# Nanobody variants against a HigA antitoxin

The target was a HigA family addiction module antitoxin from Xanthomonadaceae. Its site combined a helical surface with neighbouring loops.

Target sequence: MKRLPSAQESSSNMPTLSDHPGKRLAKLLAERNITPYRCATDMRVSKPRIYELAKCQGSVTPALALRLGLYFGDGAEEWMSAQTRYDLAIHAIELHAELKNIRPLKLSDAPNSNQGQTP

Starting nanobody: EVQLLESGGGEVQPGGSLRLSCAASGFTIPARLSSWYRQAPGKQREWVSVITRAGGTFYAESVKGRFTISRDNAKNTLYLQMSSLRAEDTAVYYCAKLVRSGTSNSEYWGQGTLVTVKP

Modelled complex:
């Protein structure tokens, strides 16, 4: 692993961190008075995986999202969205300086930028 | 076993300074992000500062210019130097580390150290 130079920059435009999807699980378990043991048993998932996820360790995969979404009734997409927002927040922090060098594509700058039918 | 232990909290007068430490043990790979959060009574936990693996530092607007995050990799210790403290900085301060394992991201949290800035 190459050591990168230290950056001492402070930035007022820092992206807001998103909550790890495990916080959603921990909140639902507490609100519903369900132990991680019962949750894992009912979903037929290993108990360590649910205990770890509730402590914000590990990730929600699509397969786990399907089980969680069915179990809690909120749908797999809610769980995948939580995981995606978390991952994006982490990468935005790590890539902050690099991303500032990318300009949004403008329709006038792109090939075939005419989007509509015109006479 | 992964453990994070904060220390250095206490009571201080407005305008004073404190240095918080977070000793880490049990990590087999370097953290992607090392962060400080705080939670004031009756409020949601909020992000305070983060240092990336590459050494980039970022701060919440409310602490920018007053707080400095740093680390000592040889001692596995994360620091938060707090100066010009204000009553609104009163909170429990938490150390958090994000570790990547394969494709997963896991958060580890300390138990917190109380900082009280007298009114």
């Amino acid at each position: 692993m190459k050591r990168l130079p230290s950056a001492q920059e402070s930035s007022s435009n820092m992206p807001t961190l998103s909550d790890h999807p495990g916080k959603r699980l921990a909140k639902l378990l507490a609100e519903r008075n369900i132990t991680p043991y019962r949750c894992a048993t009912d979903m037929r998932v290993s108990k360590p995986r649910i205990y770890e996820l509730a402590k914000c360790q590990g990730s929600v995969t699509p397969a786990l999202a399907l089980r969680l979404g069915l179990y809690f009734g909120d749908g797999a997409e809610e769980w995948m969205s939580a995981q995606t927002r978390y991952d994006l927040a982490i990468h935005a922090i790590e890539l902050h300086a690099e991303l500032k060098n990318i300009r949004p594509l403008k329709l006038s700058d792109a090939p075939n930028s005419n989007q509509g039918q015109t006479p | 076993e992964v453990q994070l232990l904060e220390s250095g909290g206490g009571e201080v007068q407005p305008g004073g300074s404190l240095r918080l430490s977070c000793a880490a043990s049990g990590f087999t790979i370097p953290a992607r992000l090392s962060s400080w959060y705080r939670q004031a009574p009756g409020k949601q936990r909020e992000w305070v500062s983060v240092i990336t693996r590459a050494g980039g530092t970022f701060y919440a607007e409310s602490v920018k210019g007053r707080f400095t995050i740093s680390r000592d990799n040889a001692k596995n210790t994360l620091y938060l130097q707090m100066s010009s403290l204000r009553a609104e900085d009163t909170a429990v301060y938490y150390c958090a580390k994000l570790v990547r394992s394969g494709t997963s991201n896991s958060e580890y949290w300390g138990q917190g150290t109380l900082v009280t800035v007298k009114p």

All structures and binding changes were predicted by a model, not measured. Numbering is sequential along each chain rather than by an antibody scheme, and residues belong to the nanobody unless marked as the target's. Each candidate was built on the incumbent, the best design up to that point.

## 1. S106E

In CDR3, S106 lay against target Q57 and hydrogen-bonded to the backbone of target G58. Glutamate ranked worse. It kept the packing but lost that bond, probably because its longer side chain fitted the loop poorly.

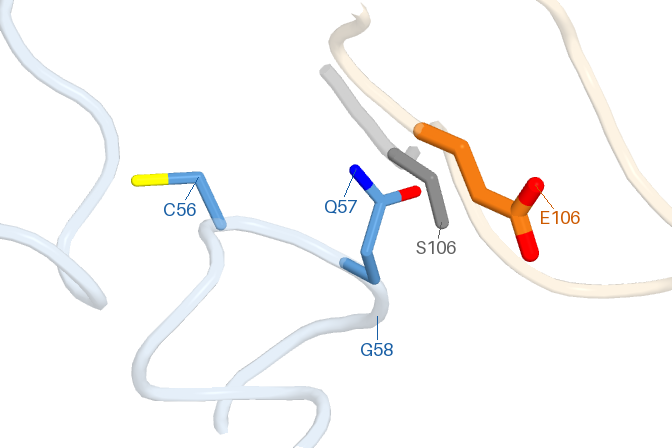
S106E, with the old side chain gray, the new one orange, and target C56, Q57 and G58 blue. In every panel, a dashed line is a polar contact in that particular model; the description keeps to bonds found in a majority of the models.

## 2. G55D

G55 in CDR2 had no lasting contact with the target. Predicted binding was essentially unchanged, and the starting design stayed. Aspartate found no partner either, suggesting a position outside the interface.

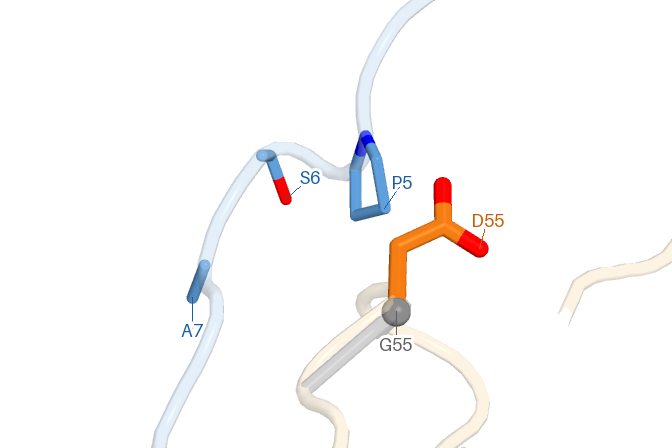
G55D with target P5, S6 and A7.

## 3. G56E + T57N + Y108R

G56 had no steady partner, T57 grazed target E9 and S10, and Y108 rested on target Q57. The candidate ranked lower. E56 hydrogen-bonded to target H96, but N57 and R108 made no stable contact. The pose shifted, and N105 lost its backbone bond to target H20. The CDR3 losses may have outweighed the new bond.

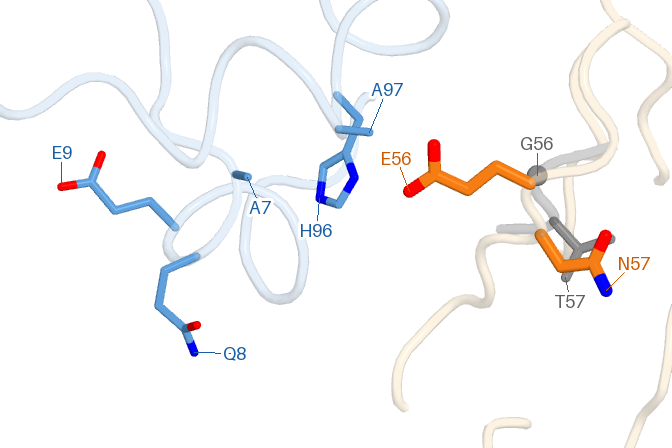
G56E + T57N with target E9, H96 and A97.

## 4. F58Y + E107I

F58 packed against target M14, I93 and H96. E107 touched target H20, paired backbones with target C56 and hydrogen-bonded to target Y86. Predicted binding was greatly reduced, and no reliable pose emerged. Isoleucine cannot reproduce glutamate's side-chain hydrogen bonding, a plausible cause, although F58Y could have contributed.

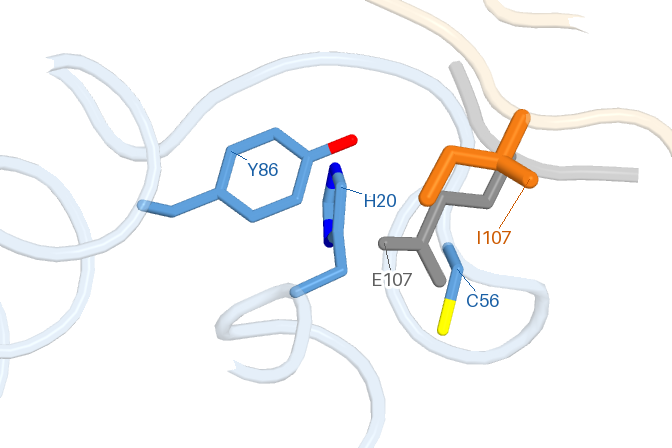
E107I with target H20, C56 and Y86.

## 5. G56P + E107L

G56 lacked a regular contact, whereas E107 bridged target H20, C56 and Y86. This pair ranked worse and could not be placed with confidence. Leucine removed a polar group, and proline may have strained CDR2.

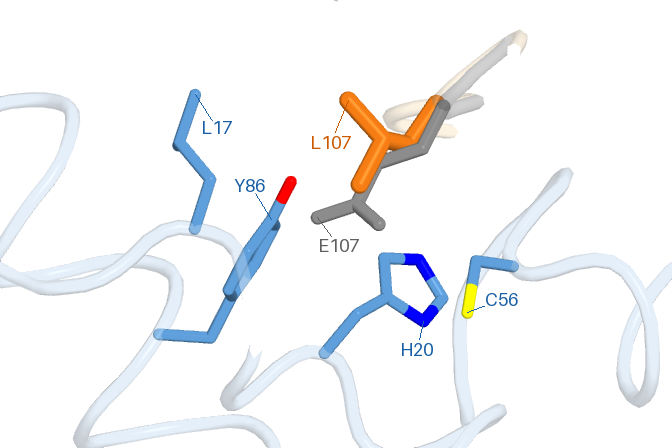
E107L with target L17, H20, C56 and Y86.

## 6. L33Y + G55L + T57Y

L33 in CDR1 sat on target I90 and I93, while G55 and T57 made little or no contact. Predicted binding was reduced, and the pose was uncertain. Y33 might have crowded the target helix, but its effect was not isolated.

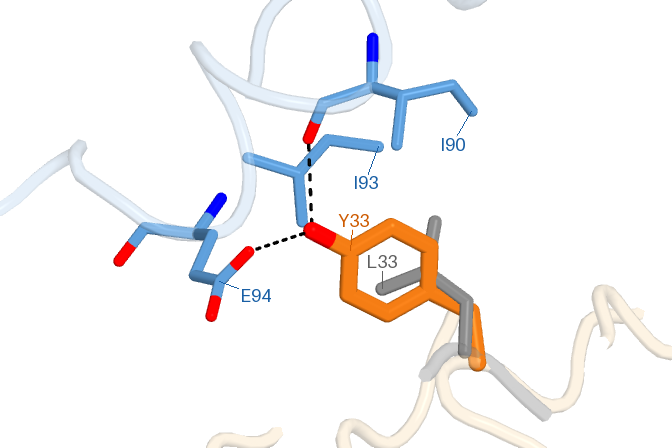
L33Y with target I90, I93 and E94.

## 7. T57K + Y108L

T57 brushed target E9 and S10, and Y108 leaned on target Q57. The result ranked below the incumbent. Neither new side chain held a contact, and N105 again lost its backbone bond to target H20. Together with candidate 3, this hinted that Y108 helped seat CDR3, though both candidates also changed T57.

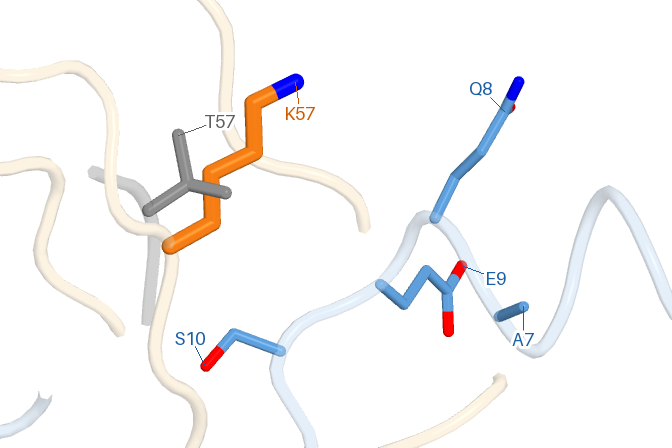
T57K with target A7, Q8, E9 and S10.

## 8. S106N

S106 touched target Q57 and bonded to the backbone of target G58. Asparagine ranked better, and this candidate became the incumbent. N106 preserved both contacts and added a hydrogen bond to target Q57, as did Y108 and the E107 backbone. A neutral amide, shorter than glutamate, apparently suited this loop. The gain came even though R45 approached the like-charged target K23 and L98 left target Y86.

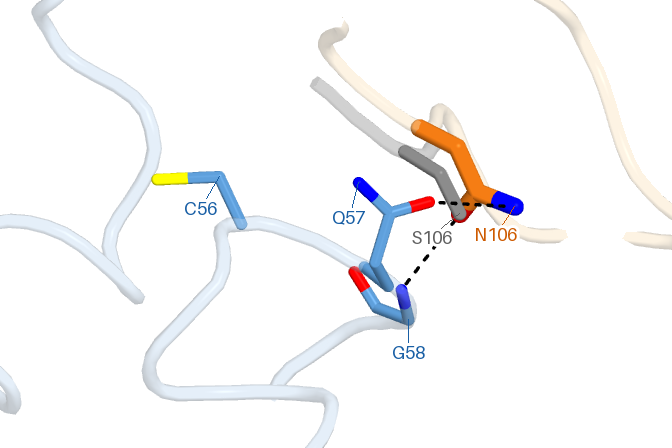
S106N with target C56, Q57 and G58.

## 9. N105I + N106T

N105 contacted target I90 and made a backbone bond to target H20, while N106 bonded to target Q57 and G58. Predicted binding was reduced. I105 kept its position's contacts and also reached target Y86, but residues 106 to 108 all lost their hydrogen bonds to target Q57. The extra nonpolar packing seemingly failed to replace that network.

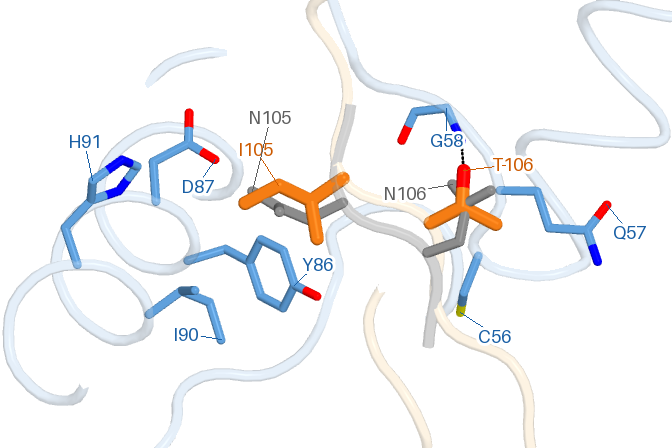
N105I + N106T with target Q57, G58, Y86 and I90.

## 10. L33W + E107I + Y108T

L33 touched target I93, E107 nestled among target L17, H20, C56 and Y86, and Y108 bonded to target Q57. The candidate ranked far worse and gave no dependable pose. Disturbing the helix and loop contacts together may have been too much.

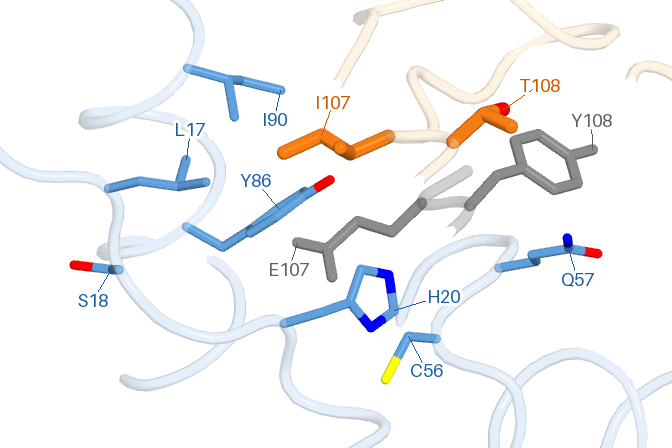
E107I + Y108T with target H20, C56, Q57 and Y86.

## 11. L33A + E107M

L33 packed against target I93, and E107's contacts included a hydrogen bond to target Y86. Predicted binding fell sharply, leaving the placement unresolved. Alanine offered less packing surface and methionine lacked the carboxylate, so either could have been responsible.

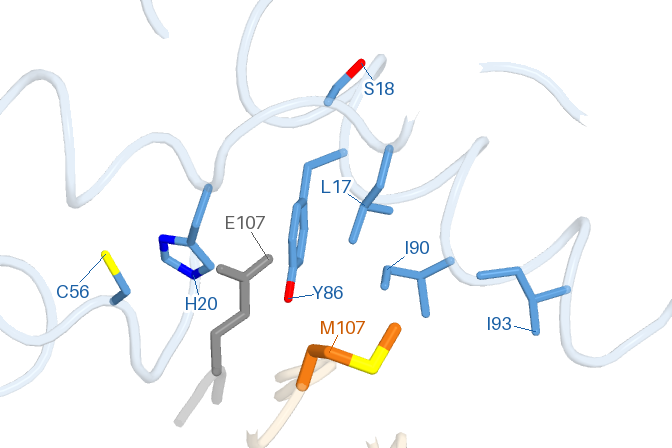
E107M with target L17, H20, C56 and Y86.

## 12. R32Y + N105L + E107Y

R32 formed a salt bridge with target E94, N105 met target H20 and I90, and E107 bonded to target C56, Q57 and Y86. This combination ranked far lower. No trustworthy pose was available to explain it, but it shared the loss of E107 with several other poorly ranked candidates.

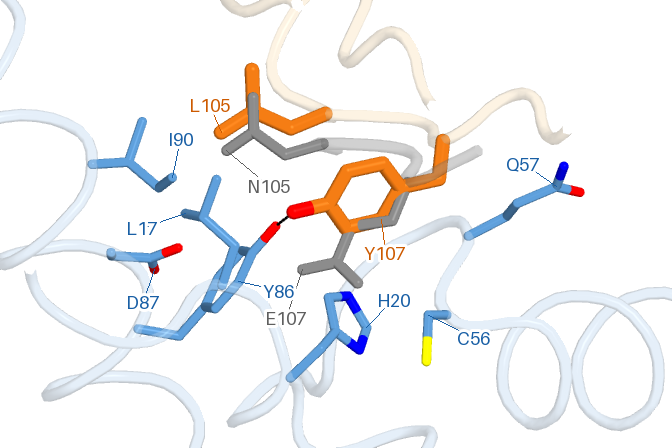
N105L + E107Y with target H20, C56, Y86 and I90.

## 13. F58L

F58 lay against target M14, I93 and H96. Leucine ranked about the same, so the incumbent kept phenylalanine. L58 reached the same partners, suggesting that nonpolar packing here did not require an aromatic ring.

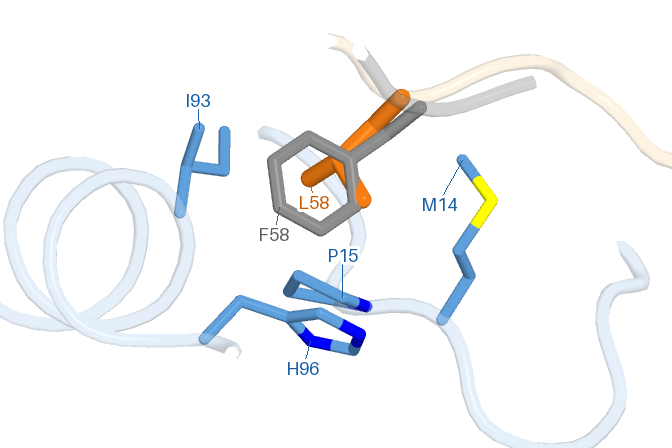
F58L with target M14, P15, I93 and H96.

## 14. R32L + T52N + R53T

R32 paired with the charge of target E94, T52 skimmed target I93, and R53 had no steady partner. Predicted binding improved, and all three substitutions were carried forward. L32 gave up the salt bridge but still touched target E94. N52 hydrogen-bonded to the backbone of target I93 and E94, and T53 also bonded to target E94. Elsewhere, R100 met target H91 and N105 bonded to target D87, while N106 lost its bond to target Q57. The short polar side chains probably gripped the helix better than the salt bridge had, although no substitution was tested alone.

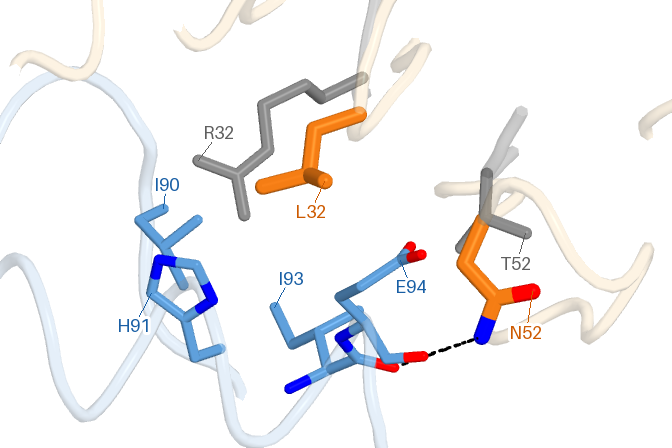
R32L + T52N with target I90, H91, I93 and E94.

## 15. V50Q

V50 in CDR2 made only glancing contact with target M14 and I93. Glutamine ranked far worse, with no reliable pose. Such light contacts did not explain so large a drop. A longer, polar side chain may have been hard to accommodate beside these nonpolar residues.

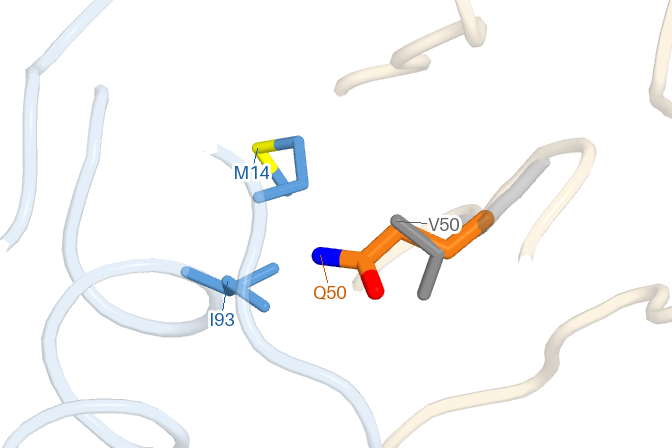
V50Q laid onto the earlier design's pose, with target M14 and I93.

## 16. G56T + L98V

G56 had no stable contact, while L98 in CDR3 packed against target L17, Y86 and I90. The pair ranked higher and became the incumbent. T56 only grazed target H96, V98 retained just target I90, and Y37 lost its contacts with target T16 and L17. The contacts did not account for the improvement, and neither substitution could be credited alone.

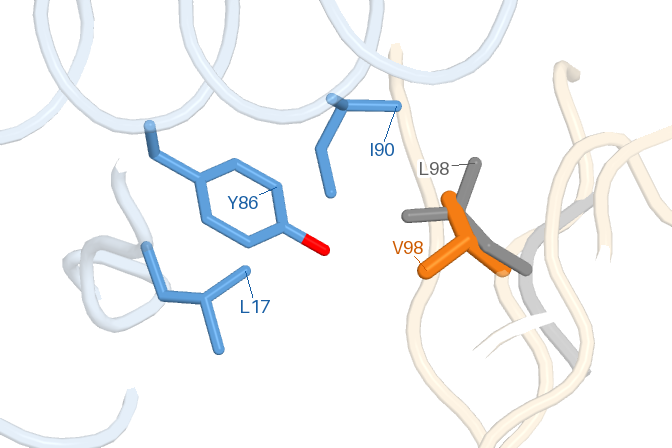
L98V with target L17, Y86 and I90.

## The best design

Candidate 16 was the best overall and ranked far better than the start. It carried R32L + T52N + R53T + G56T + L98V + S106N.

Final nanobody: EVQLLESGGGEVQPGGSLRLSCAASGFTIPALLSSWYRQAPGKQREWVSVINTAGTTFYAESVKGRFTISRDNAKNTLYLQMSSLRAEDTAVYYCAKVVRSGTSNNEYWGQGTLVTVKP

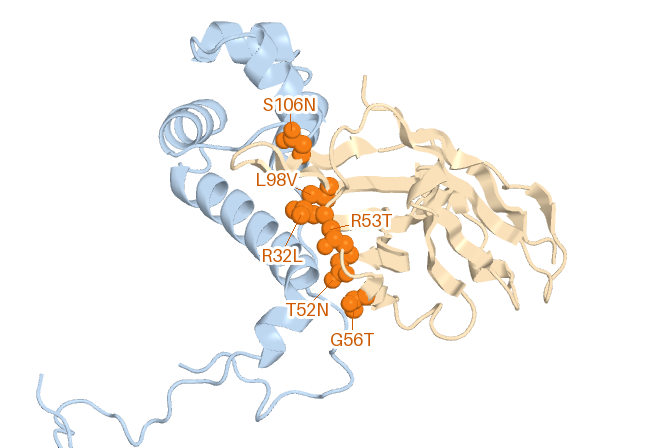
The final complex, with the target pale blue, the nanobody pale orange, and side chains that differ from the start as orange spheres.

## What this target wants

At the target's loops, the predictions favored a polar CDR3 stretch. N106 bonded to the backbone of target G58, E107 paired backbones with target C56, and aromatic Y108 packed against and bonded to target Q57. Asparagine outranked serine at 106, and serine outranked glutamate.

Along the target helix, they favored moderate nonpolar side chains bordered by hydrogen bonds. L33, V50, F58 and V98 covered target I90 and I93, with leucine serving about equally at 58. Short, polar N52 and T53 engaged target E94, so a salt bridge from position 32 was dispensable in that setting. N105 bonded to target D87 and joined R100 at target H91.

The clearest changes to avoid were glutamine at 50 and glutamate at 106, each tested alone. Every candidate that replaced L33, N105, E107 or Y108 also ranked lower. Those substitutions always came with others, so their individual costs remained uncertain, but the predictions favored keeping these residues, especially E107.